A glutamate on a helix of the ribonuclease VapC22 from Rhodobacterales marks the site examined here: both the CDR1 and the CDR3 loop of a 116-residue nanobody rest against it. Around it the target presents a group of leucines, an acidic strand and the backbone at the end of another helix.

Target sequence: MSRYLLDTHAWAFLHLDRSRMPVATLQTLEQADEIFISPISAFEIAQKVRIGKWPEAAPLLTRFAELVGRDGTREATLTAEISLHAGVMDWPHRDPFDRILAATAEVLDLTLVTMDRAFATRSGLRTFW

Starting nanobody: QVQLQESGGGLVQPGGSLRLSCAASGDTSRIIRMGWYRQSPGKQRELVATIKRRGGISHVYSVKGRFTISRENAKNAWYLQMNSLKPEDTGVYYCHARSLDLRSSWGQGTQVTVSS

Predicted complex (target, then binder):
Amino acid sequence: MSRYLLDTHAWAFLHLDRSRMPVATLQTLEQADEIFISPISAFEIAQKVRIGKWPEAAPLLTRFAELVGRDGTREATLTAEISLHAGVMDWPHRDPFDRILAATAEVLDLTLVTMDRAFATRSGLRTFW
Amino acid sequence: QVQLQESGGGLVQPGGSLRLSCAASGDTSRIIRMGWYRQSPGKQRELVATIKRRGGISHVYSVKGRFTISRENAKNAWYLQMNSLKPEDTGVYYCHARSLDLRSSWGQGTQVTVSS
Repeated sequence: MSRYLLDTHAWAFLHLDRSRMPVATLQTLEQADEIFISPISAFEIAQKVRIGKWPEAAPLLTRFAELVGRDGTREATLTAEISLHAGVMDWPHRDPFDRILAATAEVLDLTLVTMDRAFATRSGLRTFW
Repeated sequence: QVQLQESGGGLVQPGGSLRLSCAASGDTSRIIRMGWYRQSPGKQRELVATIKRRGGISHVYSVKGRFTISRENAKNAWYLQMNSLKPEDTGVYYCHARSLDLRSSWGQGTQVTVSS
């Protein structure tokens, strides 16, 4: 069973600018059994829009739940187990959004779809781009 | 591009059966995977079952052993057979198609009500 978790930017590319996603990545996701998005990505988008770092993502703020349902994706559960794992992981990468995404993928046994090479430094995390 | 129309919903008693149908029209050659989702009152839309257009692979999720998904590719149609229905199965059922370029298409939804 092929099961993927989109990172925040990968999910945003699908709605804002699909040309940012490689053809091979799109083709792999087309064949996927399940595609997940984390509620932490909603927080990341909202925060970055609020602080002026990602103004072009503003339309996604009010439509997040609608778009998740409409994309045929599933919202991954963000549990205390995942949050605790993210907080304690022996990984020097400091970004809390990335740590929660990595922890989500590890606990739920998902492959993380991300262009961010920082995730390659997390041993045992499966990534794809 | 791809238009989807559900049928077969309705009111049924607990323990009964319904068969939902989805008919696709438009650019149907681009469809890769078909599915059924449901939205119960007060809950998010959830995946119920999915099937590949080709390759014979299907998955049924939240309804172990009671629902079956099938397809008729020549008719651009797929079906959800729902048996042993329970009140918690009540909701709006949507057919879904995933197409090339990771595009999604949705039907308008069909109401399923399981009540005595």

The glutamate is target Glu30, with each chain numbered sequentially and no antibody scheme applied. All structures and effects on binding come from computational prediction, and none is measured. Each variant makes a substitution in the binder and is compared with the best design so far, initially the starting nanobody.

## R98W in CDR3

R98W replaces an arginine that lies against target Glu30 and hydrogen-bonds to the backbone of Glu30 and Ala32. The substitution appears highly detrimental to predicted binding. No reliable complex emerges, so the tryptophan's contacts are unknown. A rigid indole probably cannot reproduce the reach of arginine or its array of hydrogen-bond donors.

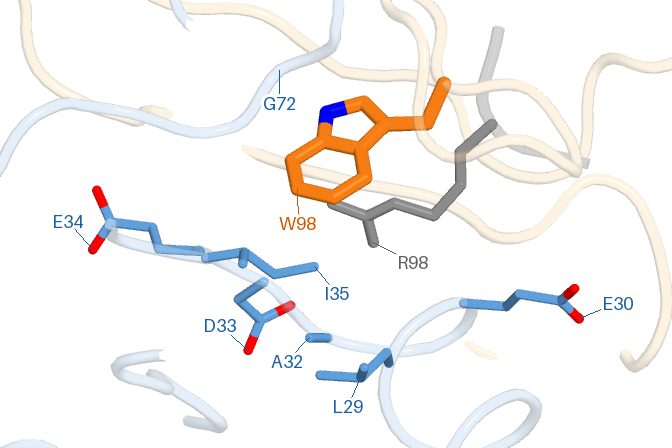
R98W near target Glu30, Ala32 and Ile35, with the old side chain in gray, the new one in orange and target residues in blue. Only one of the repeated predictions is pictured each time, with dashes for its possible hydrogen bonds; only those that persist from model to model count as bonds in the text.

## L102Q in CDR3

Binder Leu102 nestles among target Leu14, Leu26, Leu29 and Glu30, while its backbone hydrogen-bonds to Arg18 and Glu30. What L102Q does to modelled binding is weaken it severely. The nanobody can no longer be placed with confidence. The likely cost is that of pushing a polar amide into a hydrophobic patch, which offers little to replace the water it sheds.

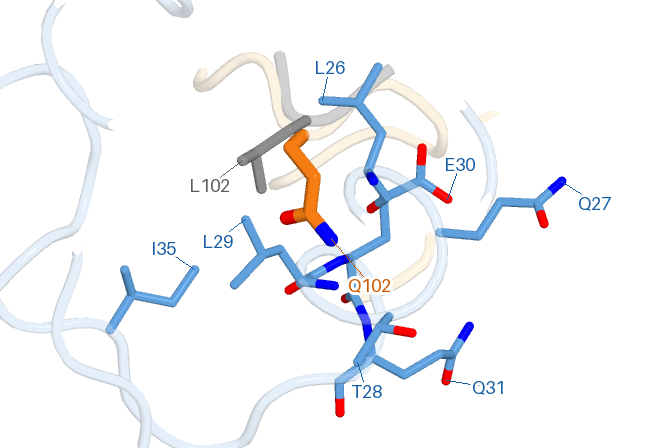
L102Q, laid onto the earlier design's pose, beside target Leu26, Leu29 and Glu30.

## L102R in CDR3

L102R exchanges the same leucine, with its contacts to the target's leucines and Glu30, for a long cation. The predicted effect on binding is strongly negative, and the binding mode becomes uncertain. Any attraction to target Glu30 is presumably outweighed by placing a charge among hydrocarbon side chains and near target Arg18.

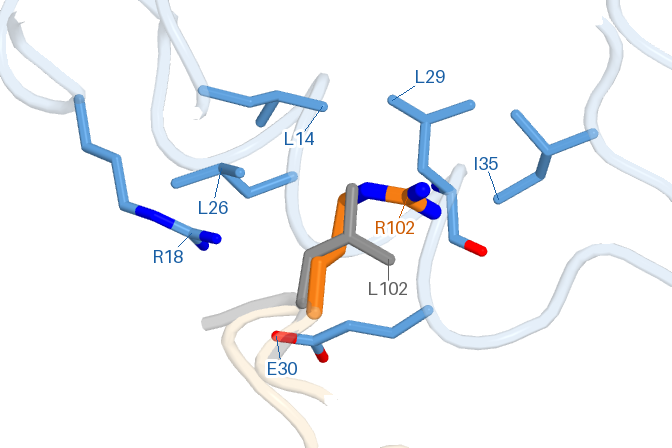
L102R, superimposed on the earlier pose, with target Leu14, Arg18, Leu26, Leu29 and Glu30.

## D101F in CDR3

D101F removes an aspartate whose backbone hydrogen-bonds to target Arg18 and Glu30, and whose charge sits close to the like charge of Glu30. The substitution appears detrimental to computed binding. There is no dependable structure to inspect, but the bulky ring may disturb the loop by more than relief from repulsion can repay.

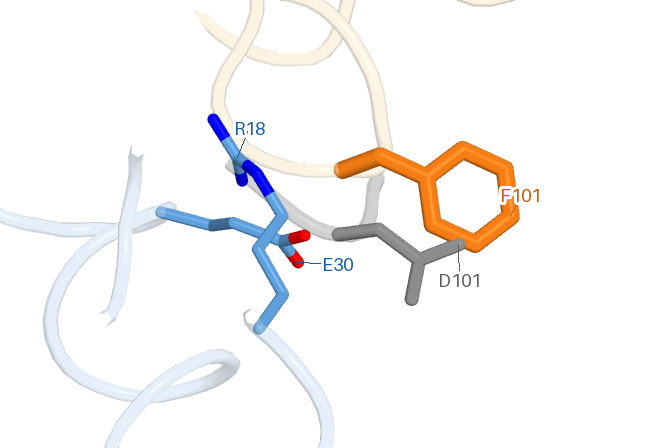
D101F beside target Arg18 and Glu30.

## K52I in CDR2

Binder Lys52 only grazes target Gln31 and Asp33, and K52I makes it branched and hydrophobic. The substitution is predicted to weaken binding greatly, leaving no well-defined complex. Such light contacts do not explain so large a loss. One possibility is that the lysine's attraction to target Asp33 matters even without close packing.

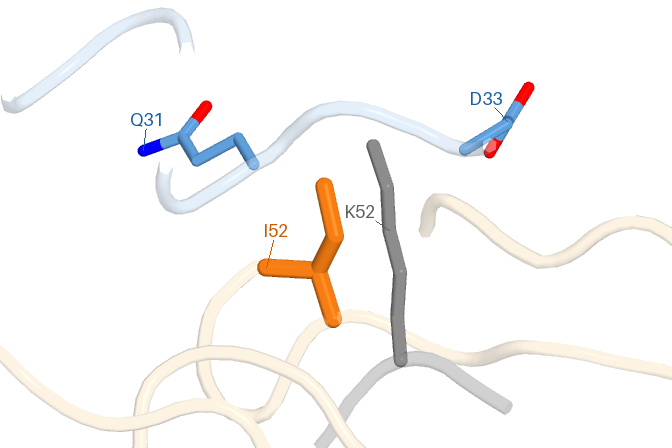
K52I beside target Gln31 and Asp33.

## K52S in CDR2

K52S puts a small polar residue in place of that lysine at the fringe of target Gln31 and Asp33. Its effect on modelled binding is strongly negative, and the nanobody's position is unresolved. Since serine and isoleucine both fare badly, the missing property is probably lysine's positive charge, its length, or both.

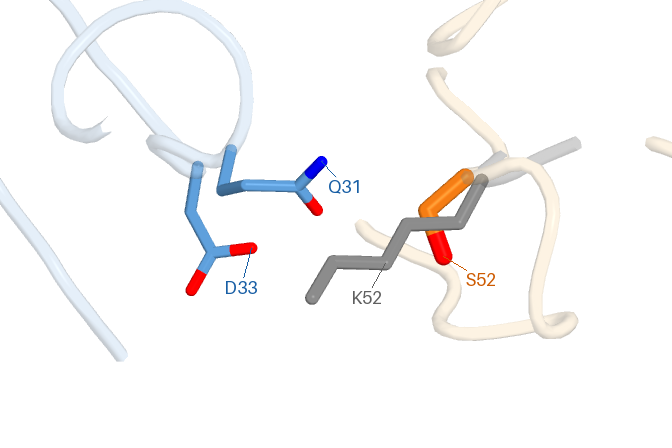
K52S, laid onto the earlier pose, with target Gln31 and Asp33.

## L100Y in CDR3

L100Y enlarges a leucine that just brushes target Glu30. The substitution appears essentially inconsequential for predicted binding and is not kept. Tyrosine makes the same glancing contact, while binder Leu102 loses its backbone hydrogen bond to target Glu30. The position seems to have room for a ring but little for it to engage.

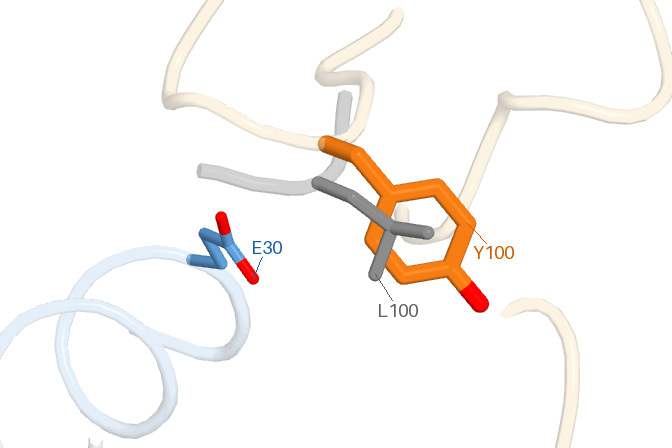
L100Y beside target Glu30.

## L102T in CDR3

L102T shortens the side chain that reaches target Leu14, Leu26 and Leu29, and gives it a hydroxyl group. What it does to computed binding is weaken it sharply. No credible bound arrangement remains. Threonine is probably too short and too polar to cover the patch as leucine does.

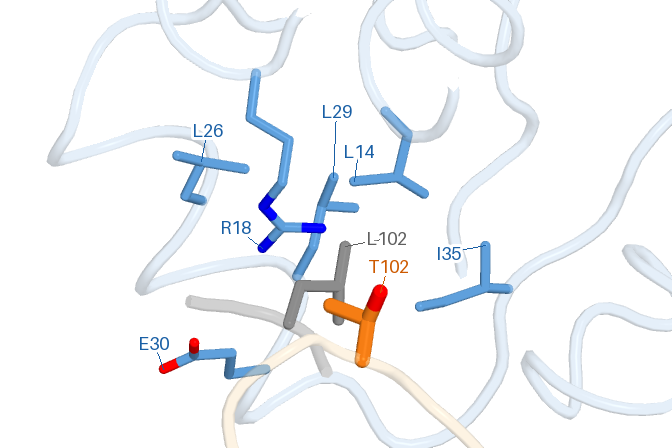
L102T with target Leu14, Leu26, Leu29 and Glu30.

## L102E in CDR3

L102E introduces a carboxylate where leucine meets the target's hydrophobic patch, near Arg18 and Glu30. The predicted effect on binding is strongly negative, with no trustworthy complex. Repulsion from target Glu30 may contribute, but neutral, positive and negative replacements all fare poorly, which points to lost hydrophobic packing as the common cause.

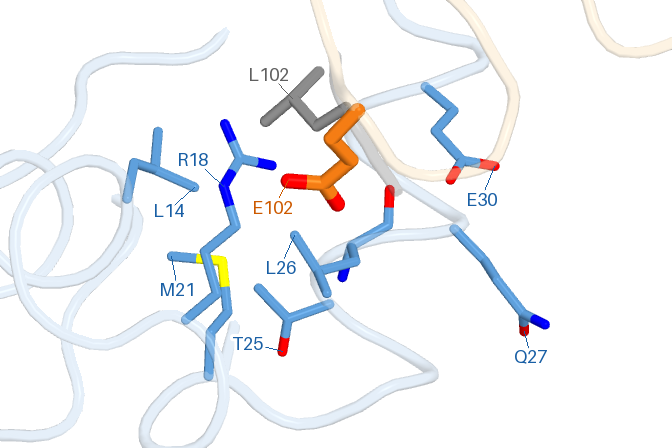
L102E, overlaid on the earlier pose, with target Leu14, Arg18, Leu26 and Glu30.

## R98N in CDR3

R98N offers a short amide in place of the arginine that bonds to the backbone of target Glu30 and Ala32. It appears very detrimental to modelled binding, and its contacts cannot be assigned. Asparagine, like tryptophan, can donate a hydrogen bond, so the position seems to need more: the length, charge and geometry of arginine.

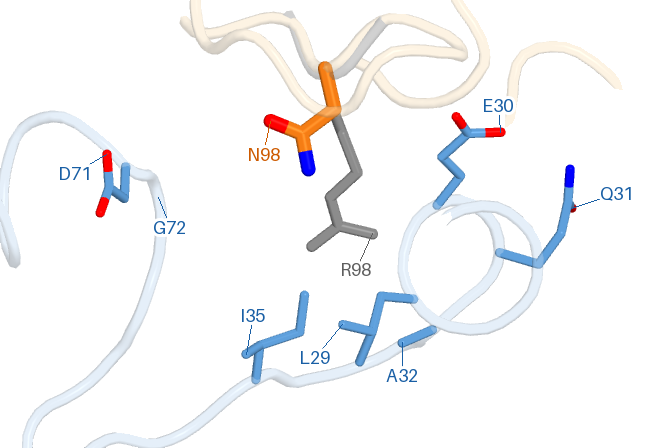
R98N, laid onto the earlier pose, near target Glu30, Ala32 and Ile35.

## D101T in CDR3

D101T neutralizes the aspartate that lies near the charge of target Glu30 and bonds through its backbone to Arg18 and Glu30. The substitution is expected to leave binding about as it is, so the starting nanobody remains the best design so far. Threonine keeps the backbone bonds and removes the like-charge pairing. Taken with the phenylalanine variant, this suggests that compact size matters more here than charge.

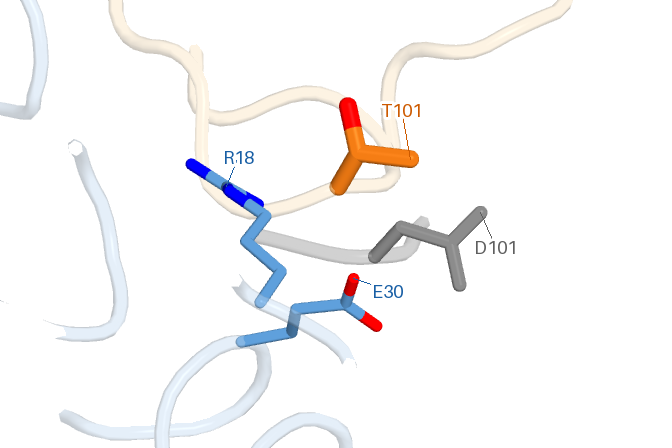
D101T beside target Arg18 and Glu30.

## I57T in CDR2

I57T changes an isoleucine with no persistent target contact into a smaller, polar residue that is also beta-branched. The effect on predicted binding is positive, and the variant becomes the best design so far.

Thr57 makes no lasting contact either, but binder Thr50 gains a hydrogen bond to target Asp33, and binder Lys52 one to the backbone of target Gln31. Binder Arg103 no longer crowds the like charge of target Arg18. In exchange, binder Arg33 loses its salt bridge to target Asp33, and binder Leu102 its backbone bond to target Glu30. The benefit is presumably indirect, perhaps from a change in how CDR2 settles.

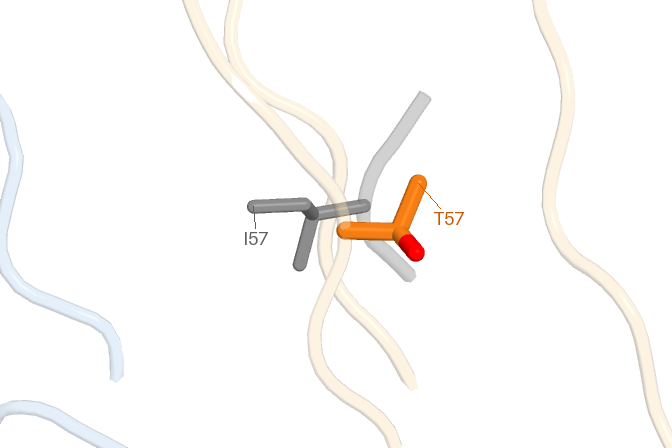
I57T, with no target residue close enough to be drawn.

## R54D in CDR2

R54D, added to I57T, reverses the charge of an arginine that has no regular partner on the target. It appears beneficial to computed binding and is carried forward. Asp54 also stays out of steady contact, while binder Thr50 now presses against target Asp33 and binder Arg98 gives up its bond to the backbone of target Glu30. These shifts do not clearly explain the gain. An acid may ease repulsion within a loop that also holds binder Lys52 and Arg53.

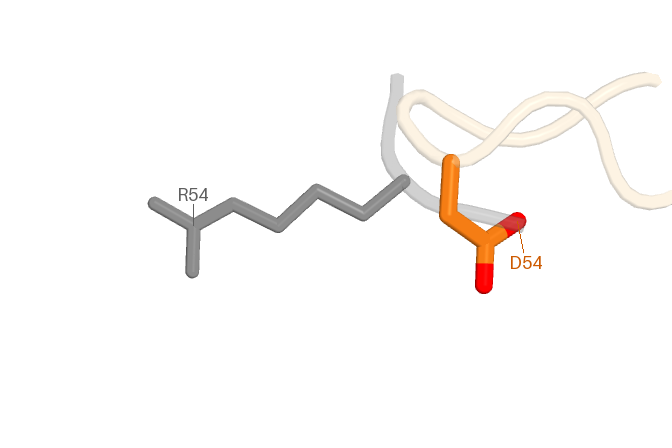
R54D, with no target residue near enough to show.

## S58Y in CDR2

In the best design so far, binder Ser58 touches target Met1 and hydrogen-bonds to Asp33. What S58Y does to predicted binding is weaken it, and serine is retained. Tyrosine spreads over target Met1, Asp33 and Glu34 and hydrogen-bonds to Glu34, while binder Tyr37 engages target Gly72. However, binder Thr50 loses its hold on target Asp33, binder Leu47 leaves target Met1, and binder Arg103 again approaches target Arg18. The ring seems to win its own contacts at the expense of more useful ones.

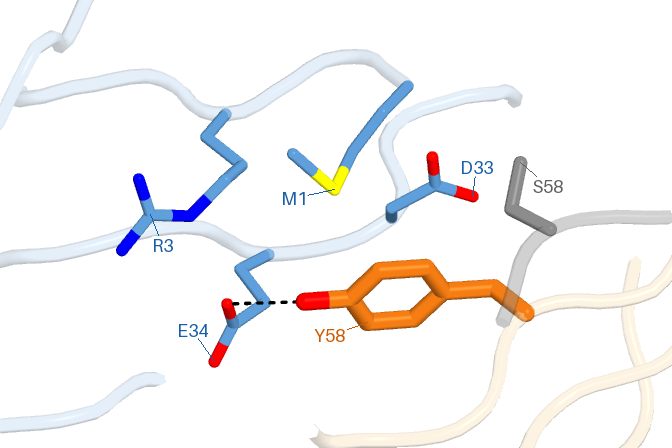
S58Y with target Met1, Arg3, Asp33 and Glu34.

## I32A in CDR1

I32A trims a binder isoleucine resting on target Glu30 and Gln31 to a methyl side chain. The effect on modelled binding is positive, and the substitution joins I57T and R54D. Alanine still touches target Glu30, binder Leu100 now leans on that glutamate too, and binder Ser104 gains a backbone-to-backbone hydrogen bond with target Arg70. Binder Asp101 escapes the charge of target Glu30, although binder Leu102 loses touch with target Leu26. Less bulk in CDR1 may let CDR3 seat more favorably.

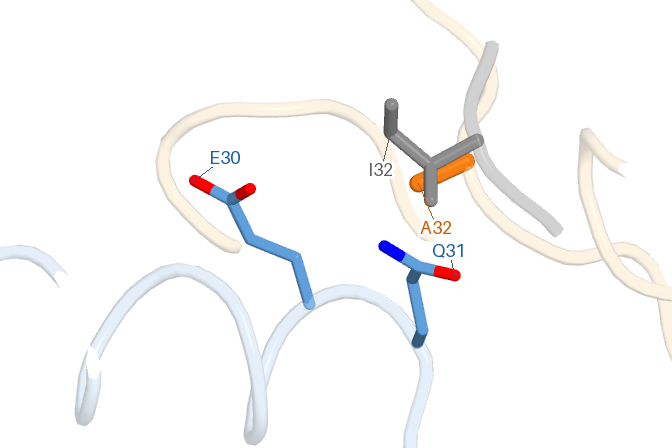
I32A beside target Glu30 and Gln31.

## S104T in CDR3

S104T adds a methyl group to a serine that hydrogen-bonds to the backbone of target Gly69, Arg70 and Gly72, at the end of a helix. It appears detrimental to predicted binding and is set aside. Threonine keeps the side-chain bonds to target Arg70 and Gly72 and touches Asp71, but loses the bond to Gly69 and the main-chain pairing with Arg70. Elsewhere, binder Leu47 gains contact with target Asp33. The branch probably hinders a close fit to the helix end.

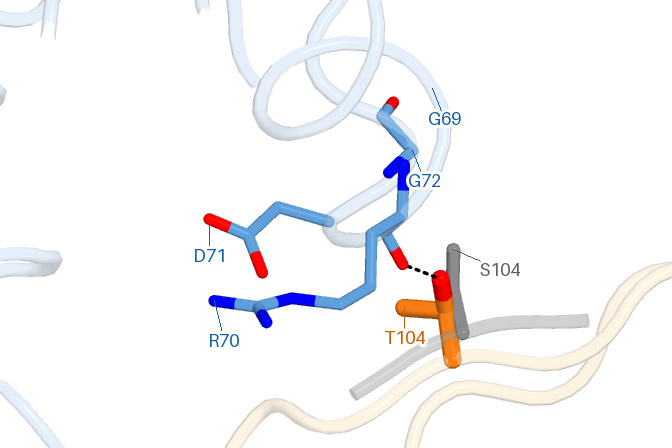
S104T with target Gly69, Arg70, Asp71 and Gly72.

## S58N in CDR2

S58N replaces a serine that at this stage contacts only target Met1. The substitution leaves computed binding roughly as it is and is not adopted. Asparagine touches target Met1 and Asp33 and hydrogen-bonds to the latter, while binder Val60 loses contact with target Met1. The gain and loss plausibly cancel.

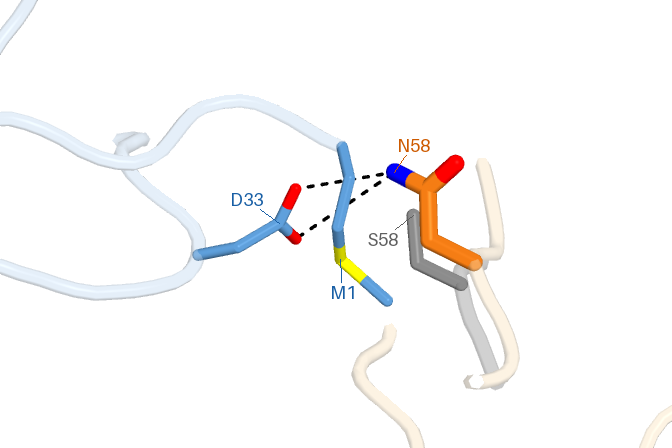
S58N beside target Met1 and Asp33.

## What the target wants from a binder

The best design overall is I32A/R54D/I57T. It has a confidently modelled interface and is predicted to bind far better than the starting nanobody.

Final sequence: QVQLQESGGGLVQPGGSLRLSCAASGDTSRIARMGWYRQSPGKQRELVATIKRDGGTSHVYSVKGRFTISRENAKNAWYLQMNSLKPEDTGVYYCHARSLDLRSSWGQGTQVTVSS

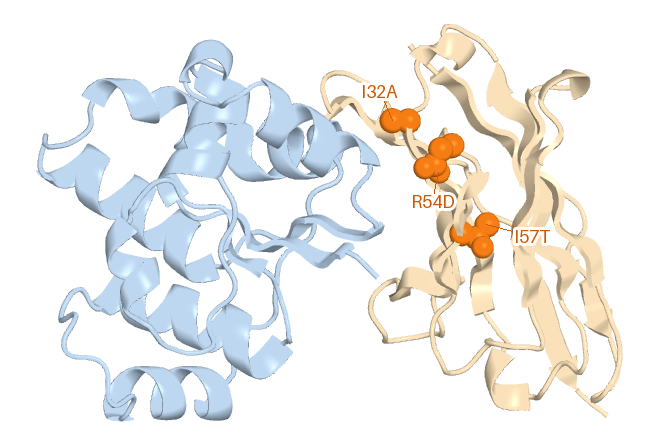
The final complex, with the target in pale blue, the binder in pale orange and the side chains that differ from the start as orange spheres.

The predictions favor an interface carried by binder Leu102, Arg98 and Lys52. Position 102 calls for a hydrophobic side chain against target Leu14 and Leu29. Position 98 favors arginine, which reaches the backbone of target Ala32 and lies along Glu30 and Ile35. Position 52 favors lysine, which in the final model forms a salt bridge with target Asp33. Small hydroxyl residues support them, with binder Thr50 bonding to that aspartate and binder Ser104 fitting the backbone from target Gly69 to Gly72.

Around this core, the predictions favor alanine at binder position 32 and, away from direct contact, aspartate at 54 and threonine at 57. They tolerate tyrosine at 100, threonine at 101 and asparagine at 58. They argue against polar or charged residues at 102, loss of the long cations at 52 and 98, aromatic bulk at 58 or 101, and branching at 104.